# Nanobody variants against a bacterial dihydrodipicolinate reductase

The target is a bacterial 4-hydroxy-tetrahydrodipicolinate reductase.

Target sequence: MMNVLINGYLGKMGQAVVKAINDSDKFNLVCCVDINSEASDSNFSKLSEVREEVIRDTHCVIDFSNASGFMESAKFSLSNSIPFVSGSTGYSQANLDDIKHLADEKKVGVALCSNFSTGAILMSHIGSIAAKFYEYAELIESHHENKVDAPSGTSISIADAVSEGNPNRFKKVDSEVNKISNTRGGDGAGVNIHSLRLPGIIARHELIFGAKGENLTIIHNSSDRESFMPGVLLAAEHVVKNNEFIVGLENILGL

Starting nanobody, numbered sequentially along the chain: EVQLVESGGGLVRAGGSLRLSCAASLRSDTLVIVSMGWFRQDPGKEREFVAAIRWYSGRTSYPDSVKGRFTISKDNARNAVYLQMNNLKPEDTAVYYCAVRGSDQKTGLSQYYWGQGTQVTVSS

All structures and outcomes here are computed predictions, and none comes from a binding experiment.

## CDR1 and CDR3

Thr30Asn changes a CDR1 residue that only grazes the target's Gly90, Tyr91 and Ser92. The variant ranks higher and becomes the incumbent, the design on which further swaps are made. Asn30 has no steady contact, but elsewhere the binder's Arg101 shifts its packing from target Asp160 to Glu164, and its Leu109 meets target Gly188. The benefit is probably indirect, perhaps from relieving the loop of a β-branched residue.

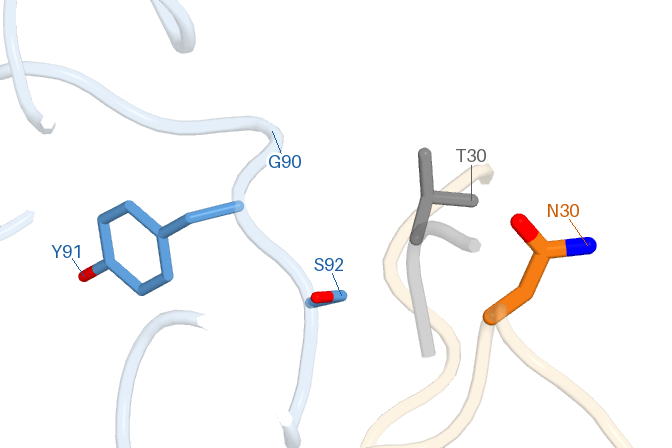
Thr30Asn near target Gly90, Tyr91 and Ser92, with the old side chain gray, the new one orange and target residues blue. Each close-up shows one of several predicted models, with close polar atoms joined by dashes; the discussion ignores those that don't recur across predictions.

Leu109Ala shortens a CDR3 side chain that rests against target Ile156 and Gly188. Predicted binding is far weaker. The variant has no reliable docked position, which suggests that the leucine is a hydrophobic anchor a methyl group cannot replace.

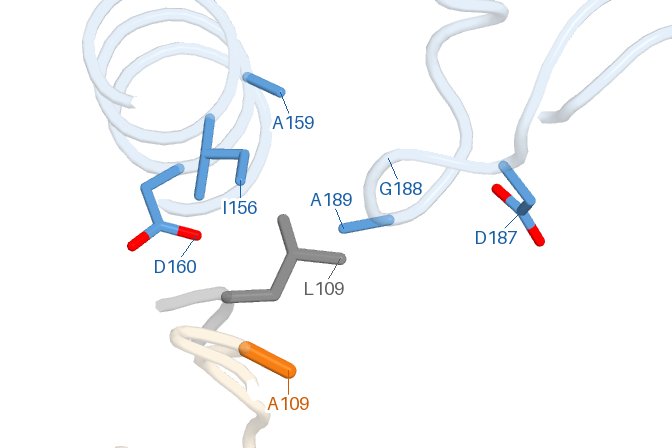
Leu109Ala, overlaid on the earlier pose, near target Ile156, Asp160 and Gly188.

Val32Ile+Val34Lys+Ser110Val alters both loops. In CDR1, Val32 lies against target Gln93 and Val34 has no steady partner, while Ser110 in CDR3 hydrogen-bonds to target Asp160. The combination is computed to be favorable and becomes the incumbent. Ile32 spreads over the target's Tyr91, Ser92, Gln93 and Leu96, Lys34 forms a salt bridge with Asp160, and Val110 packs against that same aspartate. Broader packing and charge pairing are both plausible causes, but no swap can be credited alone.

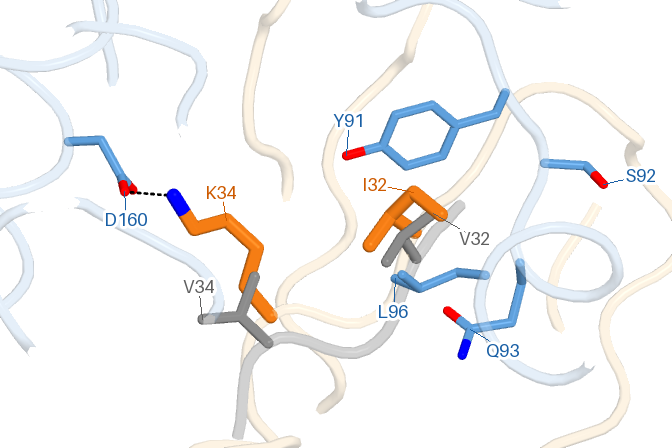
Val32Ile and Val34Lys with target Tyr91, Ser92, Gln93, Leu96 and Asp160.

## CDR2 and the neighboring loops

Arg59Ser removes a CDR2 side chain that hydrogen-bonds to the backbone of target Leu255. The ranking is essentially unchanged, and the incumbent stays. Ser59 makes no lasting contact, so the bond seems to be worth little, perhaps because water serves that backbone about as well.

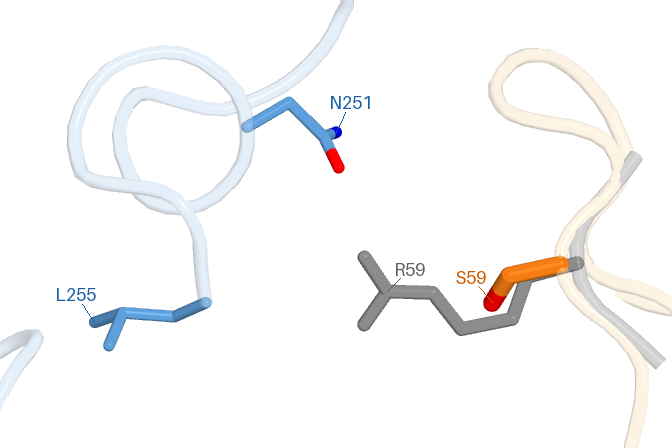
Arg59Ser beside target Asn251 and Leu255.

Ile32Gln+Arg101Tyr+Gly108Pro replaces the CDR1 isoleucine covering target Tyr91 to Gln93 and Leu96, the CDR3 arginine paired with target Asp160 and Glu164, and a CDR3 glycine that brushes target Ile156. This variant ranks far lower. No dependable pose emerges. A polar group on a hydrophobic patch, a missing positive charge and a stiffened backbone could each be responsible.

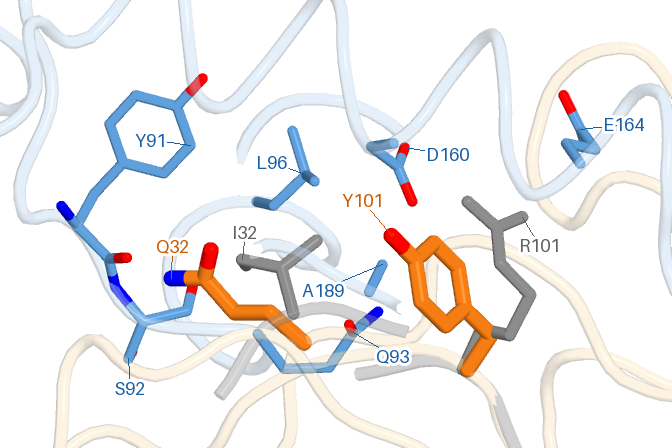
Arg101Tyr and Ile32Gln, overlaid on the earlier pose, near target Tyr91, Leu96, Asp160 and Glu164.

Tyr56Ala removes a CDR2 ring that packs against the target's Leu96, Lys100, Phe245 and Val247 and hydrogen-bonds to its Gln93 and Asp97. The design is predicted to bind more weakly. Ala56 reaches only Val247, and the binder's Lys34 loses its salt bridge. The tyrosine probably suits this spot by covering nonpolar surface while offering a hydroxyl to the polar rim.

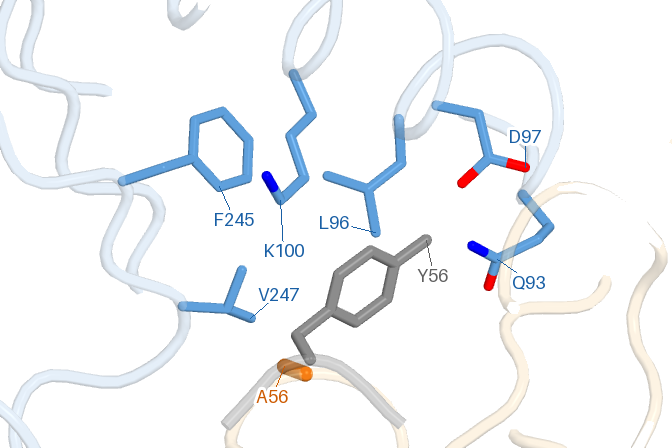
Tyr56Ala among target Gln93, Leu96, Asp97, Lys100, Phe245 and Val247.

Asp29Arg+Tyr56His+Tyr112Asn changes the same tyrosine, along with CDR1's Asp29, which skims target Ser92, and CDR3's Tyr112, which has no steady contact. The set is computed to be unfavorable. His56 keeps target Leu96 and Val247 but loses the other packing and the hydrogen bonds, while Arg29 and Asn112 add almost nothing. The smaller ring is a likely cause, in line with the alanine result, though it is not tested alone.

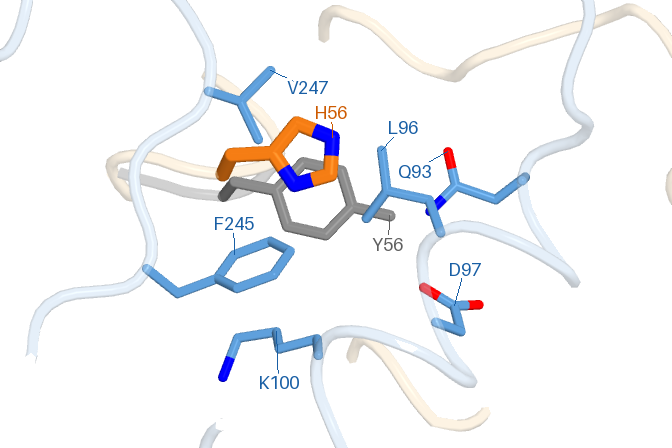
Tyr56His with target Gln93, Leu96, Asp97, Lys100, Phe245 and Val247.

## CDR3 position 103

Ser103Lys lengthens a CDR3 residue that has no steady contact with the target. The variant is predicted to bind more tightly and takes over as incumbent. Lys103 hydrogen-bonds to Ser114 in a target loop, probably because its flexible chain spans a gap that serine cannot. Contacts shift elsewhere too: the binder's Leu31 gains a backbone-to-backbone hydrogen bond with target Gln93, Ile33 replaces Ile32 against that residue, and Tyr56 loses its bond to target Asp97.

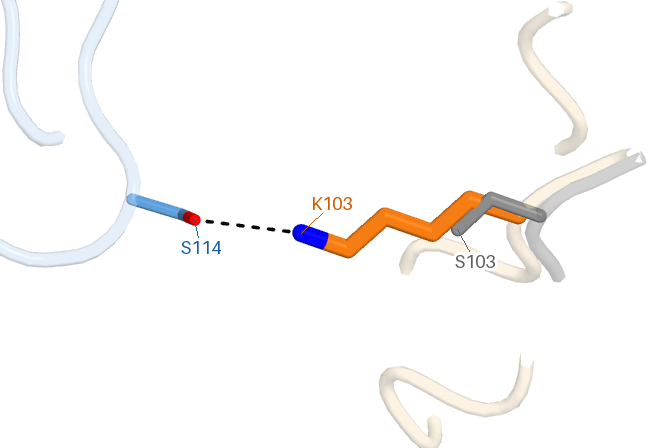
Ser103Lys beside target Ser114.

Lys103Tyr puts an aromatic ring in place of the lysine bonded to target Ser114. The ranking falls steeply. Tyr103 hardly reaches Ser114, and the binder's Leu31 and Ile33 lose the Gln93 contacts they had just gained. Length alone is evidently not enough, and the site seems to prefer a slender, positively charged donor.

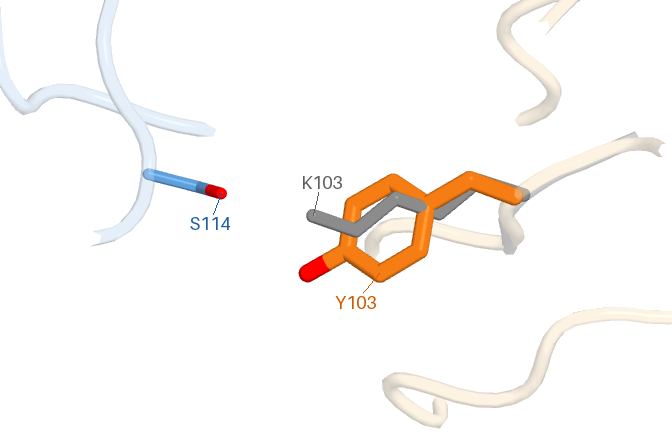
Lys103Tyr beside target Ser114.

## Around the target's Gly90–Gln93 stretch and Glu164

Leu26Glu places a negative charge in CDR1 where leucine leans on target Gln93. It ranks lower. Glu26 finds no stable partner, and the binder's Leu31 loses its backbone bond to Gln93, although Arg27 and Ile32 now pack there. A carboxylate may prefer solvent, letting the loop settle less well.

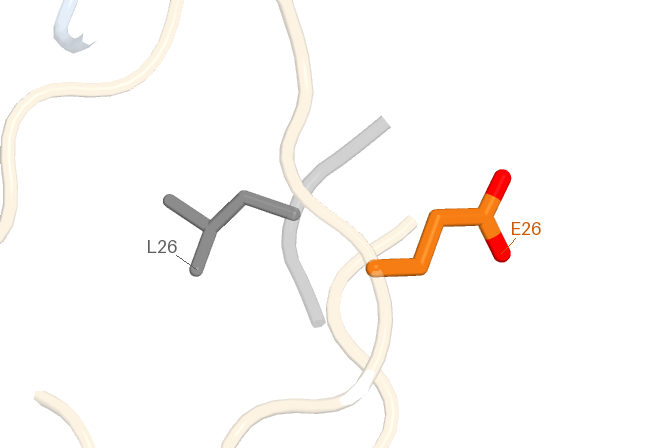
Leu26Glu, with the old binder overlaid on the new pose and no target residue near enough to draw.

Gln105Tyr enlarges a CDR3 residue that sits against target Gly90. The swap is computed to be strongly unfavorable. Yet Tyr105 packs on target Thr89 and Tyr91 and hydrogen-bonds to the latter, so its own contacts do not explain the result. The binder's Leu31 again loses its backbone bond, which hints that the ring disturbs the nearby CDR1 fit.

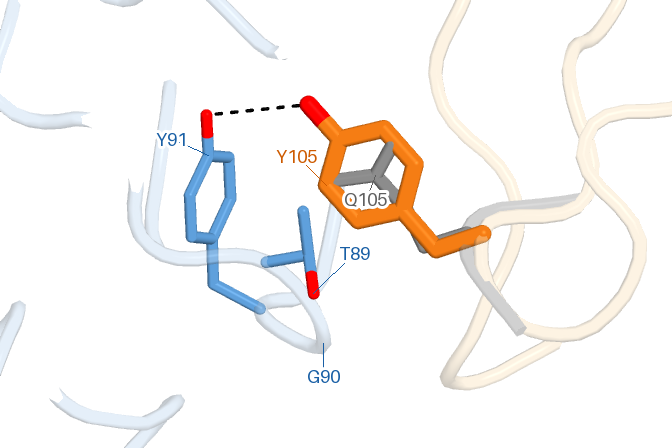
Gln105Tyr with target Thr89, Gly90 and Tyr91.

Ile32Trp+Arg54His+Tyr56Trp changes the CDR1 isoleucine on target Tyr91, Ser92 and Leu96, the CDR2 arginine salt-bridged to target Glu164, and the tyrosine that covers the patch around target Phe245 and bonds to Gln93. Weaker binding is predicted. Trp32 still packs on Tyr91 and Leu96 and bonds to the Tyr91 backbone. His54 offers Glu164 only a hydrogen bond, and Trp56 keeps the packing without the bond to Gln93. The binder's Lys103 also lets go of target Ser114. Lost polar contacts may outweigh the added bulk, though the swaps cannot be separated.

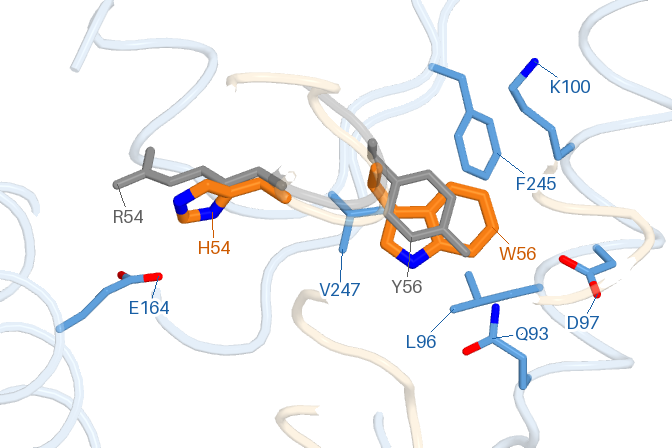
Tyr56Trp and Arg54His with target Gln93, Leu96, Lys100, Glu164, Phe245 and Val247.

Leu26Phe+Asp29Lys+Leu109His replaces the leucines resting on target Gln93 and Ile156, respectively, and an aspartate at the fringe of target Gly90 to Ser92. This combination ranks below the incumbent. Phe26 has no steady contact, Lys29 just brushes Ser92, and His109 only skims target Ile156 and Asp187. Losing the packing of either leucine could account for the drop.

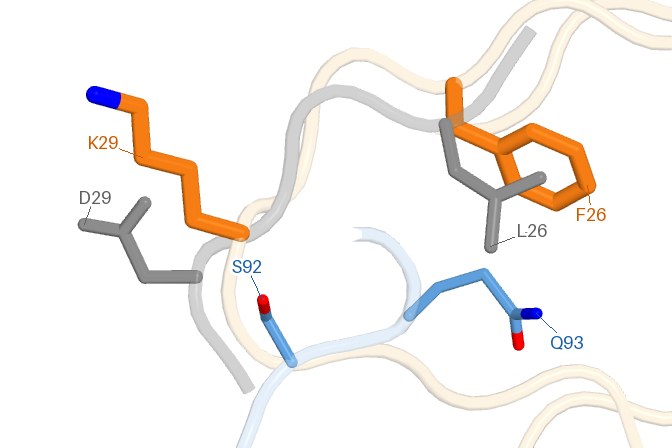
Asp29Lys and Leu26Phe near target Ser92 and Gln93.

Asn30Ala trims a CDR1 residue that now lightly touches target Gly90, Tyr91 and Ser92. Predicted binding is about the same, so Asn30 is retained. Alanine makes the same faint contacts, suggesting that the earlier gain owed more to removing threonine than to adding an amide.

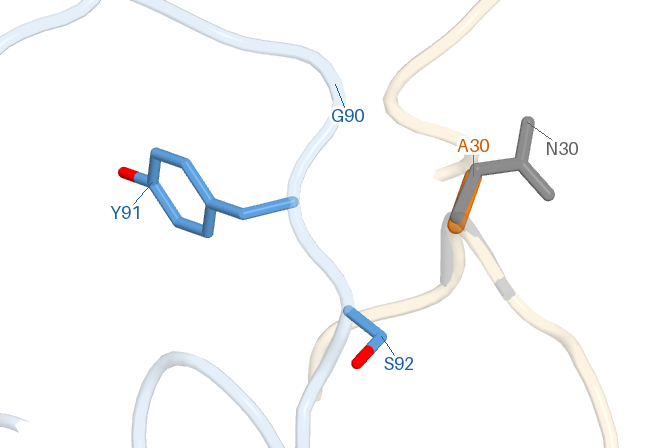
Asn30Ala near target Gly90, Tyr91 and Ser92.

Leu26Arg brings a positive charge to the CDR1 position that packs on target Gln93. The variant is predicted to bind more weakly. Arg26 still lies against Gln93, but the binder's Leu31 loses its backbone bond and Ile33 its packing there. Touching Gln93 is apparently insufficient, and leucine's compact, nonpolar shape may support the loop better.

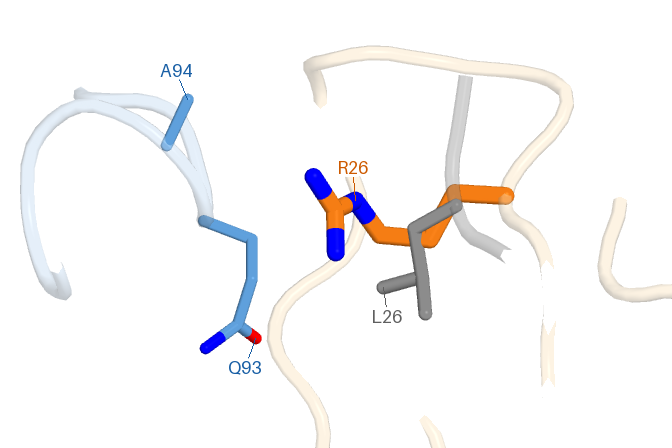
Leu26Arg beside target Gln93 and Ala94.

Arg54Gly deletes the CDR2 side chain that forms a salt bridge with target Glu164. The change is computed to be unfavorable. Gly54 has no steady contact, and the binder's Ile32 slips off target Tyr91. The missing charge pair is the simplest explanation and fits the histidine-containing variant, although glycine may also loosen the loop.

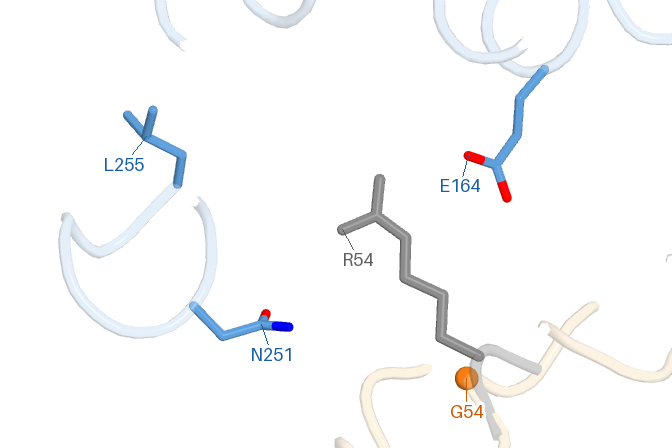
Arg54Gly with target Glu164, Asn251 and Leu255.

Asp29Thr neutralizes a CDR1 residue in slight contact with target Gly90, Tyr91 and Ser92. The ranking holds level, and the incumbent stays. Thr29 only grazes Ser92. The binder's Leu26 packing and Lys34 salt bridge both disappear without an evident cost, a caution against reading too much into any single modelled contact.

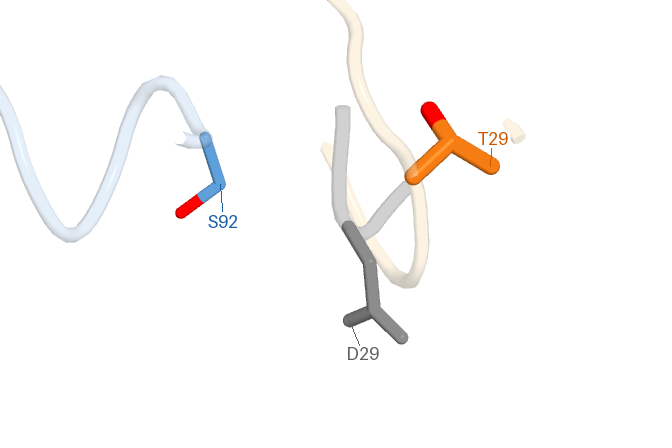
Asp29Thr near target Ser92.

## The whole interface

The best design carries Thr30Asn+Val32Ile+Val34Lys+Ser103Lys+Ser110Val. It ranks far higher than the starting nanobody, and its interface is predicted with moderate confidence.

Final sequence: EVQLVESGGGLVRAGGSLRLSCAASLRSDNLIIKSMGWFRQDPGKEREFVAAIRWYSGRTSYPDSVKGRFTISKDNARNAVYLQMNNLKPEDTAVYYCAVRGKDQKTGLVQYYWGQGTQVTVSS

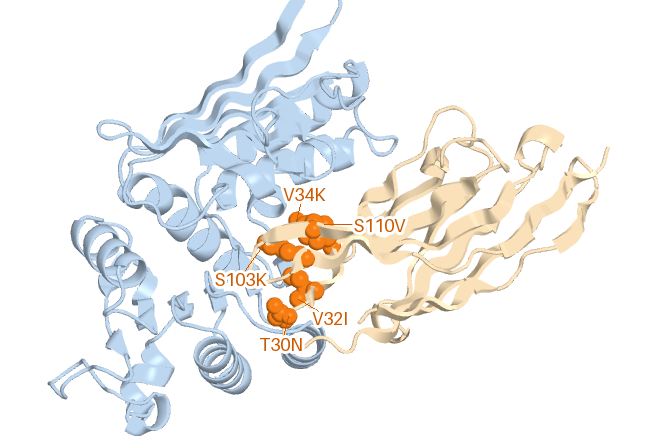
The final complex, with the target pale blue, the binder pale orange and the side chains that differ from the start as orange spheres.

The predictions favor positive charge facing the target's acidic helix residues, Asp160 and Glu164. Binder Arg54 has direct support, while Lys34 and Arg101 are tested only alongside other swaps. Next to them, target Ile156 appears to need a substantial aliphatic partner, leucine at binder position 109, and target Ser114 is best served by lysine at 103.

On the target's Leu96, Lys100, Phe245 and Val247, the predictions favor tyrosine at binder position 56, combining ring packing with a hydrogen bond to Gln93. Around target Tyr91 to Gln93, they favor leucine at 26 and, with less direct evidence, isoleucine at 32, with the CDR1 backbone bonded to Gln93. Binder positions 29, 30 and 59 tolerate the small replacements tried, though asparagine is preferred to threonine at 30.

The changes to avoid, by these predictions, are shrinking the side chains at binder positions 54, 56 or 109, putting a charge at 26, and placing tyrosine at 103 or 105, even where the ring appears to add contacts.